The target is a binding protein from Actinomadura.

Target sequence: MQMPKLGRRTALLAAAATMTTGLFAAAGAAPAMADTVTVNYDCVGYPSDIAVTIDAPATAGVGDTATFEVSSVVTTGAPQDLPAGEVVTDMAIVVGGAQSGTITASGLTNEATPAGQPVNMVGGEAQITFTSAGSVTFTPSTTTQVDNGAQCTVVGEAPVGATTVVS

Starting binder sequence: MSEDERALRRFLEVYESMSPEEQKEFVRRGLEVYEQGKKHGLSDSWIAGMIMGMAGLHDNPPLEELVELLRRLQ

Predicted starting complex, target first:
């Protein structure tokens, strides 16, 4: 598209190409619509409110594979000072709507956090291949600490955290 | 009074502010956190911090003193 002349083709702006490439690499998906939902969890008997963000793509095509980030904030606060990376968790995500199943966001890990402060859990990654047209929903479910198997389970029902419209 | 004694006092004050039904559930859940935390190999300071966090507190008294307090409140 860019055609021709000097200021575009050559002096062209790697930044613009990078952004365009990013959208293109999403395989026809629009930029993700991240919603944050608060989920009430029971973590080995400890009540914990966790704000979950699922950066699933807003749109996709049937046959597309998307890889997307999942992050969370444990709002009830760290039980002690946490060095970065002390805890690694996986989060089950229930897939609903036009497609069903459970996928795993793997590798959510904490940033350095003083005792009592909210814990940012970052770097979780999930993947799905879309198989059917329609709305596909992603709902946070059980988390598991990788090293010890300790779990947080949802109290009641979790809200839908993200929706992808597949066509 | 020691820092640990002050922490346990703050914890007890939160407990005393609750209704009888809340107090019963609070003690039950605190003891469950202790048992499950030990079962999963969490450190004493981690478990104590979790129990104190149930009261909105960020102190970290010795776990065994905190659990002894909970048992007395049963």
């Amino acid at each position: 598209m860019q055609m021709p002349k000097l200021g575009r083709r050559t002096a062209l702006l790697a930044a613009a190409a990078t952004m365009t490439t990013g959208l293109f690499a999403a395989a026809g998906a629009a930029p993700a619509m991240a919603d944050t939902v608060t989920v009430n969890y029971d973590c080995v008997g400890y009540p914990s409110d966790i704000a979950v963000t699922i950066d699933a793509p807003a749109t996709a095509g049937v046959g597309d594979t998307a890889t997307f980030e999942v992050s969370s904030v444990v709002t009830t606060g760290a039980p002690q000072d946490l060095p970065a990376g002390e805890v690694v968790t996986d989060m089950a995500i229930v897939v609903g709507g036009a497609q069903s199943g459970t996928i795993t966001a793997s590798g959510l890990t904490n940033e350095a956090t003083p005792a009592g402060q909210p814990v940012n859990m970052v770097g979780g990654e999930a993947q799905i291949t879309f198989t059917s047209a329609g709305s596909v929903t992603f709902t946070p479910s059980t988390t598991t600490q990788v090293d010890n198997g300790a779990q947080c389970t949802v109290v009641g029902e979790a809200p839908v955290g993200a929706t992808t419209v597949v066509s | 009074m020691s820092e640990d004694e002050r922490a346990l006092r703050r914890f007890l004050e939160v407990y005393e502010s609750m209704s009888p039904e809340e107090q019963k559930e609070f003690v039950r859940r605190g003891l469950e956190v202790y048992e499950q935390g030990k079962k999963h190999g969490l450190s004493d300071s981690w478990i104590a911090g979790m129990i104190m966090g149930m009261a909105g507190l960020h102190d970290n008294p010795p776990l065994e003193e905190l659990v002894e307090l909970l048992r007395r409140l049963q």

All structures and binding outcomes described here are computed predictions, not measurements.

Should the binder carry Trp46Thr and His58Asn, its predicted affinity falls sharply, and the starting design remains the current lead. Binder Trp46, in helix 3, lies against the target's Pro79, Gln80, Leu82 and Val87, and its backbone hydrogen-bonds to Gln80. Binder His58, in a loop, rests on target Gly116. The mutant has no reliable binding mode. Both replacements are smaller and probably give up useful surface, but their effects cannot be separated.

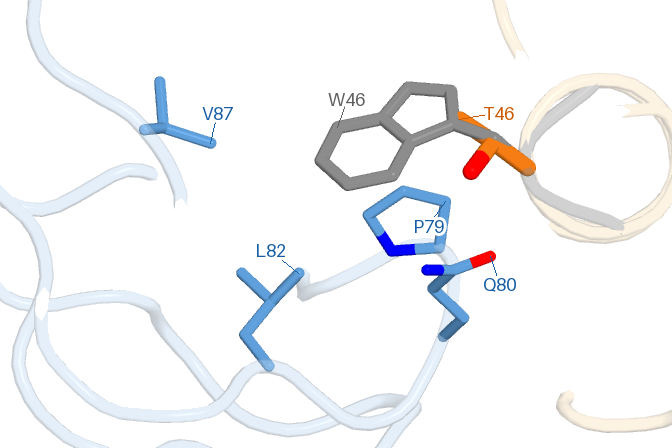
Trp46Thr, laid onto the earlier design's pose, with the old side chain in gray, the new one in orange and target Pro79, Gln80, Leu82 and Val87 in blue. These views use one predicted model apiece and draw its polar contacts as dashes; a bond that most other predictions lack is treated as absent in the text.

For Leu42Phe, the predicted effect on binding is an increase, and this mutant becomes the current lead. In the loop between binder helices 2 and 3, leucine only grazes target Asn148, whereas phenylalanine settles against target Gln145 and Ala150. The broad, flat ring seems to reach a surface that leucine leaves uncovered.

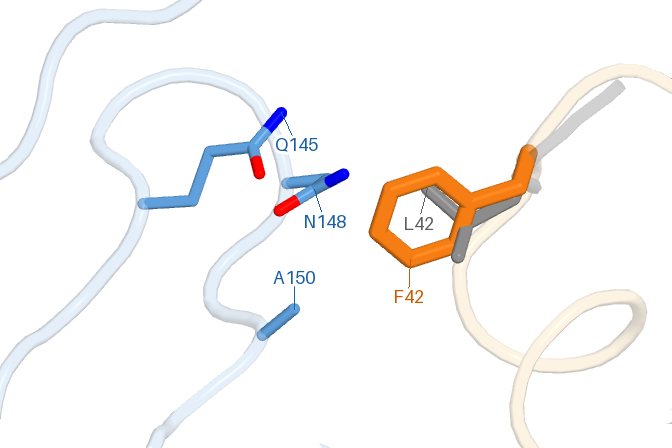
Leu42Phe with target Gln145, Asn148 and Ala150.

Against the current lead, the Gly53Asp mutant loses heavily on predicted affinity. Binder Gly53, in helix 3, makes only glancing contact with target Tyr46, and with aspartate there the model cannot place the binder with confidence. A carboxylate is costly to remove from water, which may make it a poor fit so close to the target's aromatic ring.

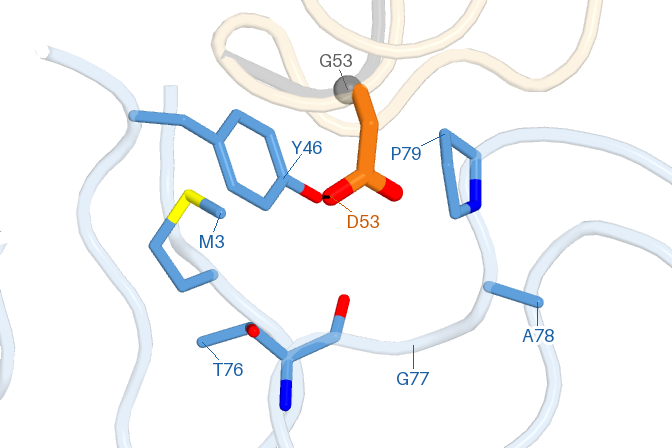
Gly53Asp with target Tyr46, Thr76 and Pro79.

Per the model, Gly49Ser with Met50Lys probably impairs recognition of the target severely. In binder helix 3, Gly49 just brushes target Pro79, while Met50 lies against both Tyr46 and Pro79 of the target. No dependable pose emerges for the mutant. Lysine brings a charge to a contact between two rings, and serine adds bulk where there was no side chain, so either could be responsible.

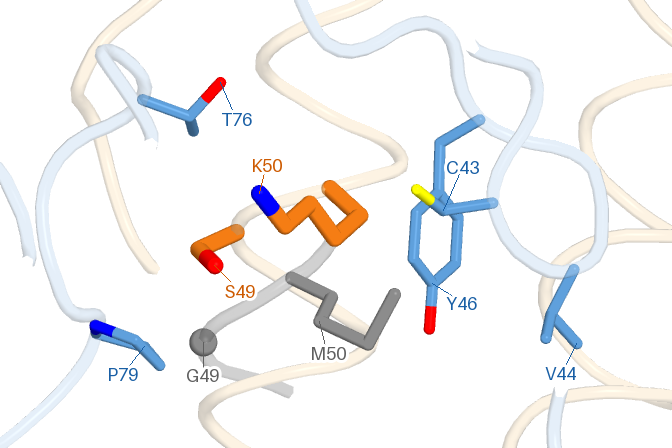
Gly49Ser and Met50Lys with target Tyr46, Thr76 and Pro79.

Where Gly49Tyr and Gly53Asp are made together, the binder's predicted affinity drops steeply. Locally, both former glycines gain contact: Tyr49 meets target Ala78 and Pro79, and Asp53 presses on target Tyr46 and hydrogen-bonds to it. Elsewhere, however, binder Arg29 loses its salt bridge to target Asp42 and its packing on Gly45, and binder Phe42 leaves target Gln145. The added bulk on helix 3 may be accommodated at the expense of the rest of the interface.

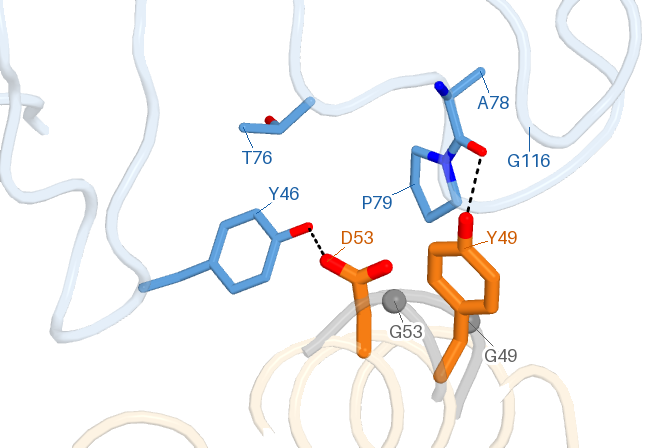
Gly49Tyr and Gly53Asp with target Tyr46, Ala78 and Pro79.

Should the binder's loop carry Phe42Ile, its affinity is expected to fall a long way. The ring's close fit against target Gln145 and Ala150 gives way to faint contact with Val44, Asn148 and Ala150. Since leucine also does less well here, the site appears to reward the reach and shape of phenylalanine more than hydrophobicity alone.

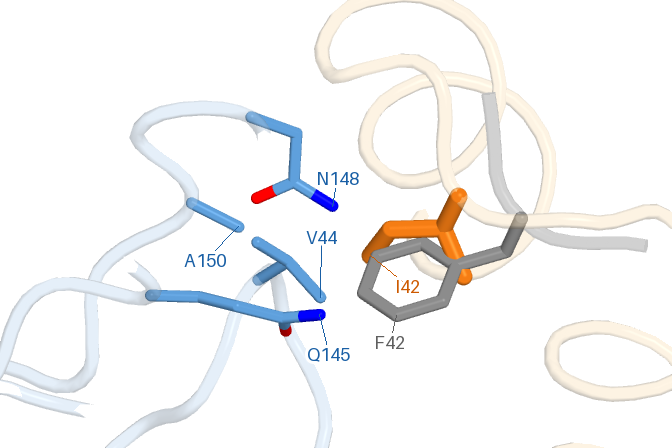
Phe42Ile with target Val44, Gln145, Asn148 and Ala150.

For Gln36Val with Phe42Ala, the predicted effect on binding is a large decrease. In the current lead, Gln36 of helix 2 rests on target Val44, and Phe42 covers target Gln145 and Ala150. The mutant finds no convincing pose. Losing the ring fits the pattern at position 42, although the shorter, β-branched valine, which is less favorable in a helix, may contribute too.

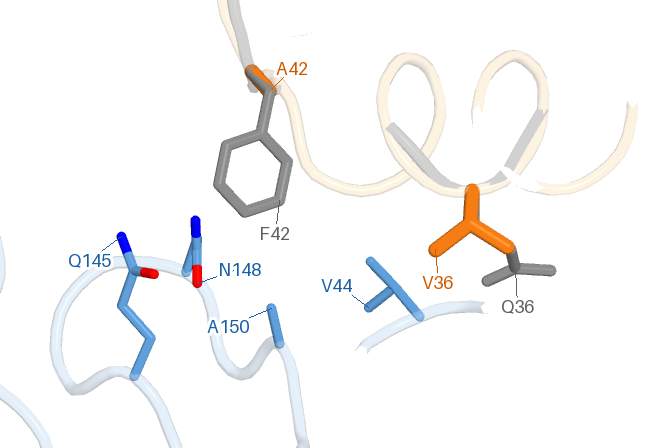
Gln36Val and Phe42Ala, laid onto the earlier design's pose, with target Val44, Gln145 and Ala150.

Against the current lead, the mutant with Arg29Tyr and Glu32Asn loses on predicted affinity. Binder Arg29, in helix 2, forms a salt bridge with target Asp42, hydrogen-bonds to the backbone of Gly45 and lies along Gly45 and Pro47. Tyrosine keeps only the packing on Gly45. One turn along the helix, Glu32 also sits against target Gly45, which the shorter asparagine hardly reaches. The missing polar bonds are a plausible cause, though both changes thin the contact.

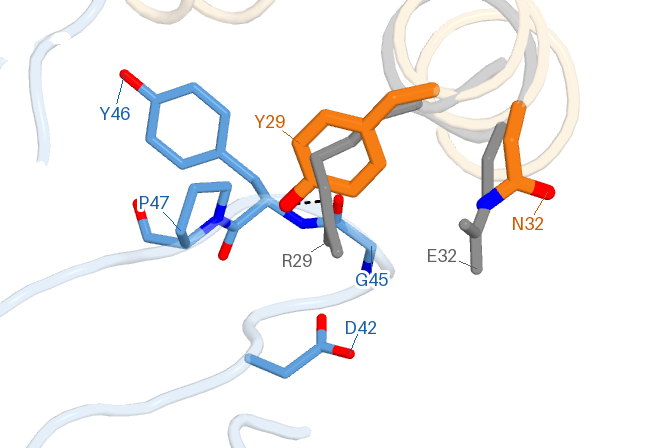
Arg29Tyr and Glu32Asn with target Asp42, Gly45 and Pro47.

Per the model, Arg29Gln with Met54Phe probably weakens recognition of the target. Glutamine makes neither of the arginine's polar bonds and only skims target Pro47. In helix 3, Phe54 keeps the methionine's contact with target Tyr46 and adds Pro47. The binder shifts, however, drawing its Glu32 off target Gly45 and its Phe42 off target Gln145. Whether phenylalanine could help with Arg29 still in place remains open.

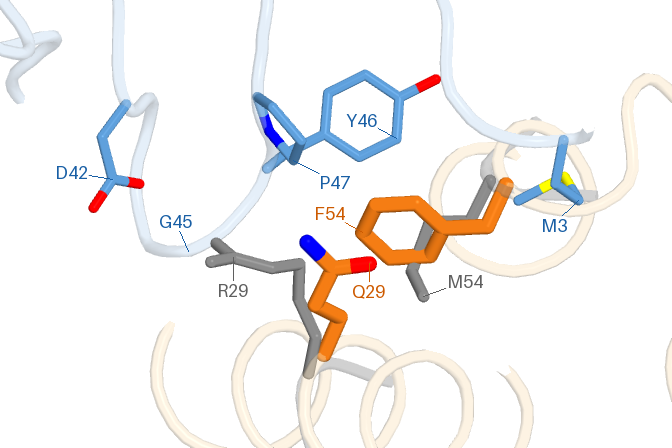
Arg29Gln and Met54Phe with target Asp42, Gly45, Tyr46 and Pro47.

Where Arg29Ile is made alone, the binder's predicted affinity declines. Isoleucine has no group to pair with target Asp42 or the Gly45 backbone, and it makes only light contact with Gly45 and Pro47. Binder Glu32 loses its hold on Gly45 as well. This change isolates position 29 and suggests that arginine's length, charge and hydrogen bonding help to seat helix 2.

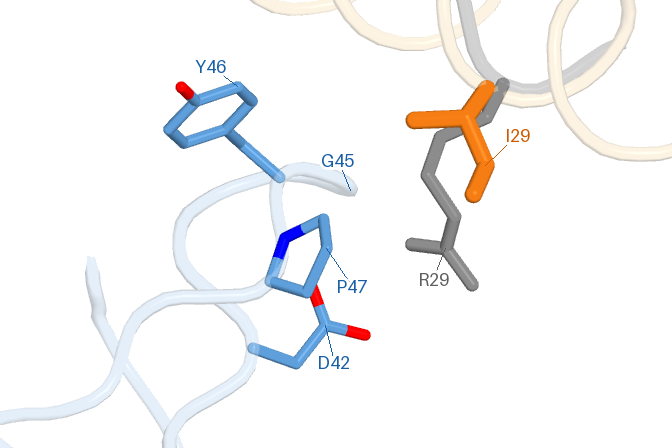
Arg29Ile with target Asp42, Gly45 and Pro47.

Should the binder carry Gly49Arg, its predicted affinity falls drastically. The glycine's slight contact with target Pro79 gives way to a long, charged side chain, and the complex has no trustworthy pose. Serine and tyrosine here also belong to poorly ranked mutants, albeit alongside other changes. Glycine may be valuable because it lets helix 3 come close to the target's loop.

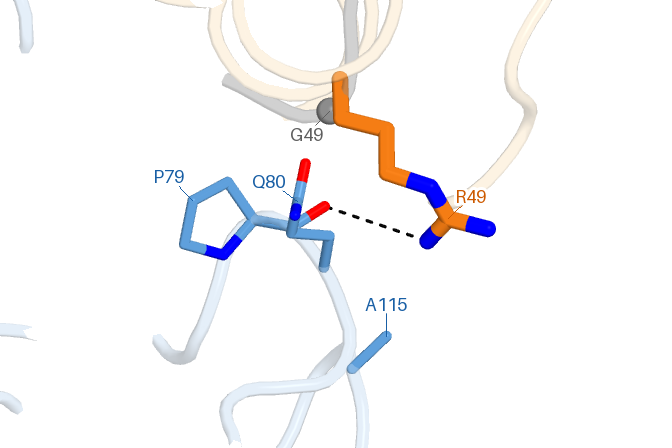
Gly49Arg with target Pro79, Gln80 and Ala115.

For Glu32Trp with Gly53Val, the predicted effect on binding is a decrease. Despite its size, tryptophan makes less contact with target Gly45 than glutamate does. Valine fits against target Tyr46 more fully than glycine, but binder Met50 loses that same ring, and the salt bridge from binder Arg29 to target Asp42 disappears. Valine may be crowding out its neighbor, though tryptophan could also be unsettling the pose.

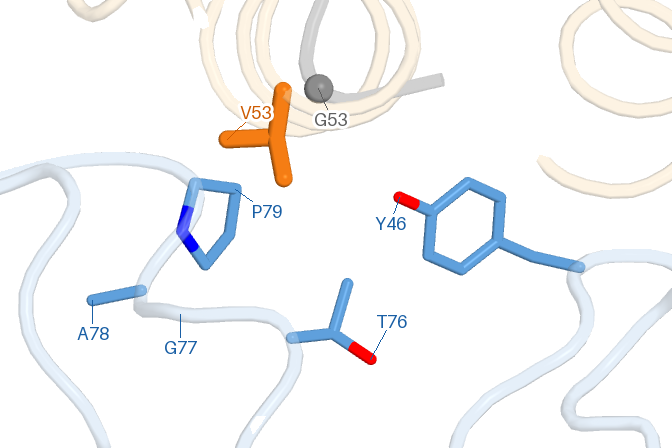
Gly53Val with target Tyr46, Thr76 and Pro79.

Against the current lead, the Trp46Met mutant wins on predicted affinity and takes its place. In helix 3, methionine preserves the packing on target Pro79 and Gln80 and the backbone hydrogen bond to Gln80. It gives up target Leu82 and Val87, and binder Phe42 loses target Gln145. These contacts do not explain the gain, but they suggest that the tryptophan's extra reach is dispensable.

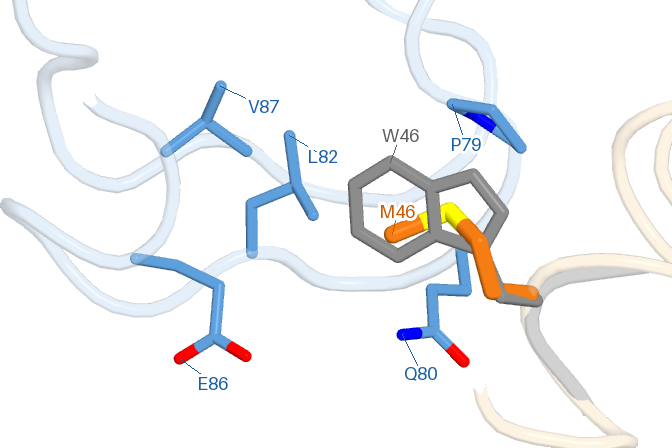
Trp46Met with target Pro79, Gln80, Leu82 and Val87.

Per the model, Ser17Ala with Gln36Arg probably enhances recognition of the target, and both pass into the current lead. Binder position 17, in helix 1, has no lasting target contact with either residue, though alanine generally favors a helix. Arg36 rests on target Val44 as glutamine did. Meanwhile, binder Glu32 comes near the like-charged target Asp42, and binder His40 loses a contact with target Asn148. The contacts offer no clear reason for the improvement, and neither change can be credited alone.

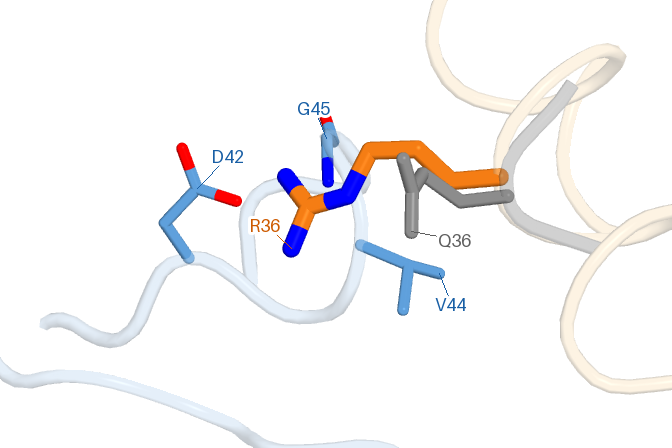
Gln36Arg with target Asp42, Val44 and Gly45.

Where Gly53Ser and His58Tyr are made, the binder's predicted affinity climbs, and this mutant becomes the current lead. Serine turns a glancing contact with target Tyr46 into a hydrogen bond, and the tyrosine in the binder's loop extends the histidine's contact with target Gly116 to Ala115. Binder His40 regains target Asn148, and binder Met54 picks up target Pro47. Small and neutral, serine may fit where aspartate and valine do not, but the gain belongs to the pair.

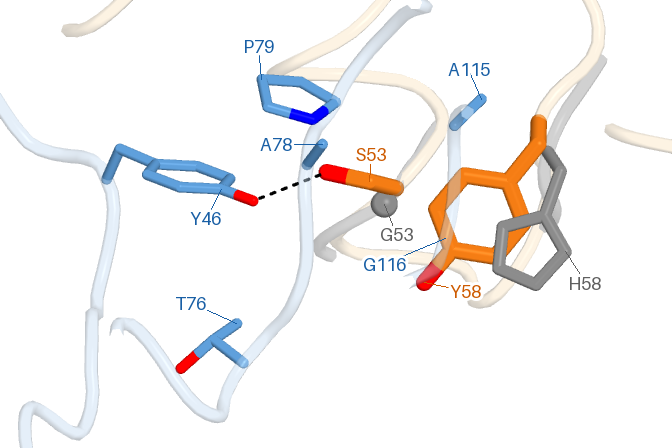
Gly53Ser and His58Tyr with target Tyr46, Ala115 and Gly116.

Should the binder carry Val33Pro and Arg36Gln, its predicted affinity falls far below that of the current lead. Both helix 2 positions keep their partners: Pro33 sits on target Gly45 and Tyr46, and Gln36 on target Val44. Yet binder Arg29 loses its salt bridge to target Asp42, Glu32 moves away from that aspartate, and Met54 leaves target Pro47. Earlier leads keep the salt bridge with Gln36, so distortion of the helix by proline is the likelier cause, though the reversion may add to the loss.

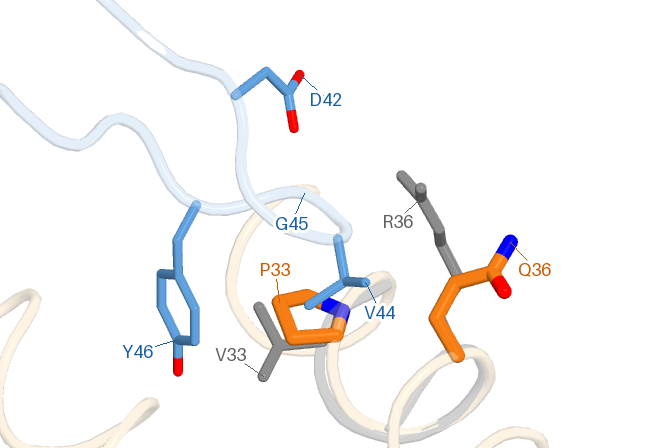
Val33Pro and Arg36Gln with target Asp42, Val44, Gly45 and Tyr46.

For Arg36Pro with His40Phe, the predicted effect on binding is a steep decrease. Proline still touches target Val44. Further along helix 2, phenylalanine keeps the histidine's contact with target Ala150 and trades Asn148 for Val44 and Gly149. Binder Arg29 again loses its salt bridge, and Glu32 withdraws from target Asp42 and Gly45. Proline lacks the amide hydrogen that a helix needs and may disturb this whole face, but the ring's role is not isolated.

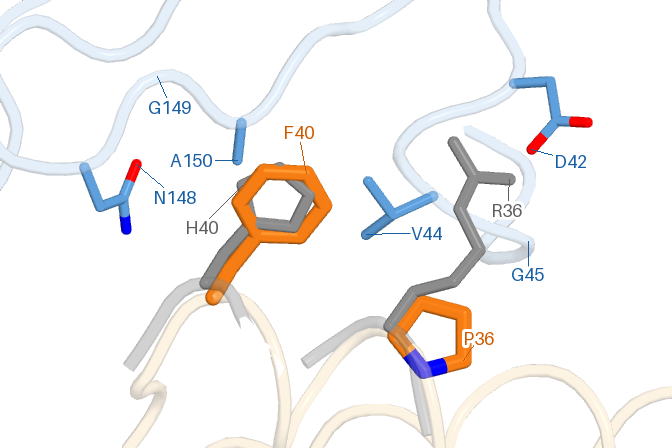
Arg36Pro and His40Phe with target Val44, Asn148, Gly149 and Ala150.

The best design overall carries Ser17Ala, Gln36Arg, Leu42Phe, Trp46Met, Gly53Ser and His58Tyr. It is predicted to bind far better than the starting design, with a confidently modelled interface.

Final binder sequence: MSEDERALRRFLEVYEAMSPEEQKEFVRRGLEVYERGKKHGFSDSMIAGMIMSMAGLYDNPPLEELVELLRRLQ

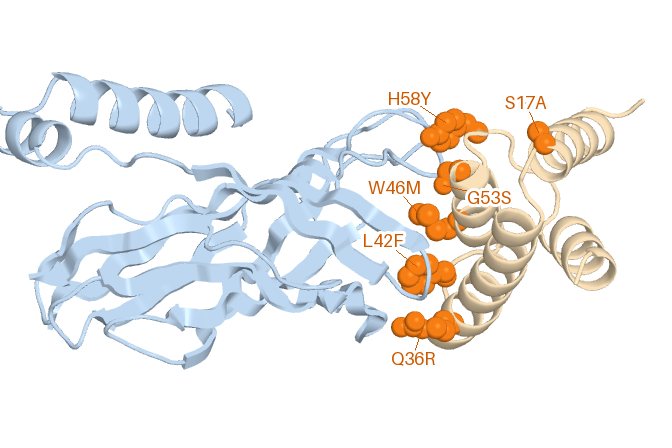
The whole final complex, with the target in pale blue, the binder in pale orange and the side chains that differ from the start as orange spheres.

The predictions favor a binder that grips the target's stretch from Asp42 to Pro47 with two helices. On binder helix 2, they favor arginine at 29, bonded to target Asp42 and the Gly45 backbone. Binder Glu32, Val33 and Arg36 cover target Val44, Gly45 and Tyr46, with Glu32 tolerated despite its nearness to Asp42. Binder His40 meets target Asn148 and Ala150, and loop position 42 does best with phenylalanine, which also rests on Ala150.

On binder helix 3, the favored arrangement has flexible, nonpolar methionines at 46, 50 and 54, spread over target Tyr46, Pro47, Pro79 and Gln80, with binder Ser45 hydrogen-bonded to Gln80. Position 49 is best left as glycine. A small hydroxyl at 53, bonded to target Tyr46, is favored in combination with tyrosine at 58 over target Ala115 and Gly116.

The predictions argue against replacing binder Arg29, putting aliphatic residues at 42, or introducing arginine at 49 or aspartate at 53. Lysine at 50 and prolines within helix 2 also look risky, although they appear only in paired changes. Added bulk deserves caution wherever it wins a local contact while the salt bridge to target Asp42 is lost.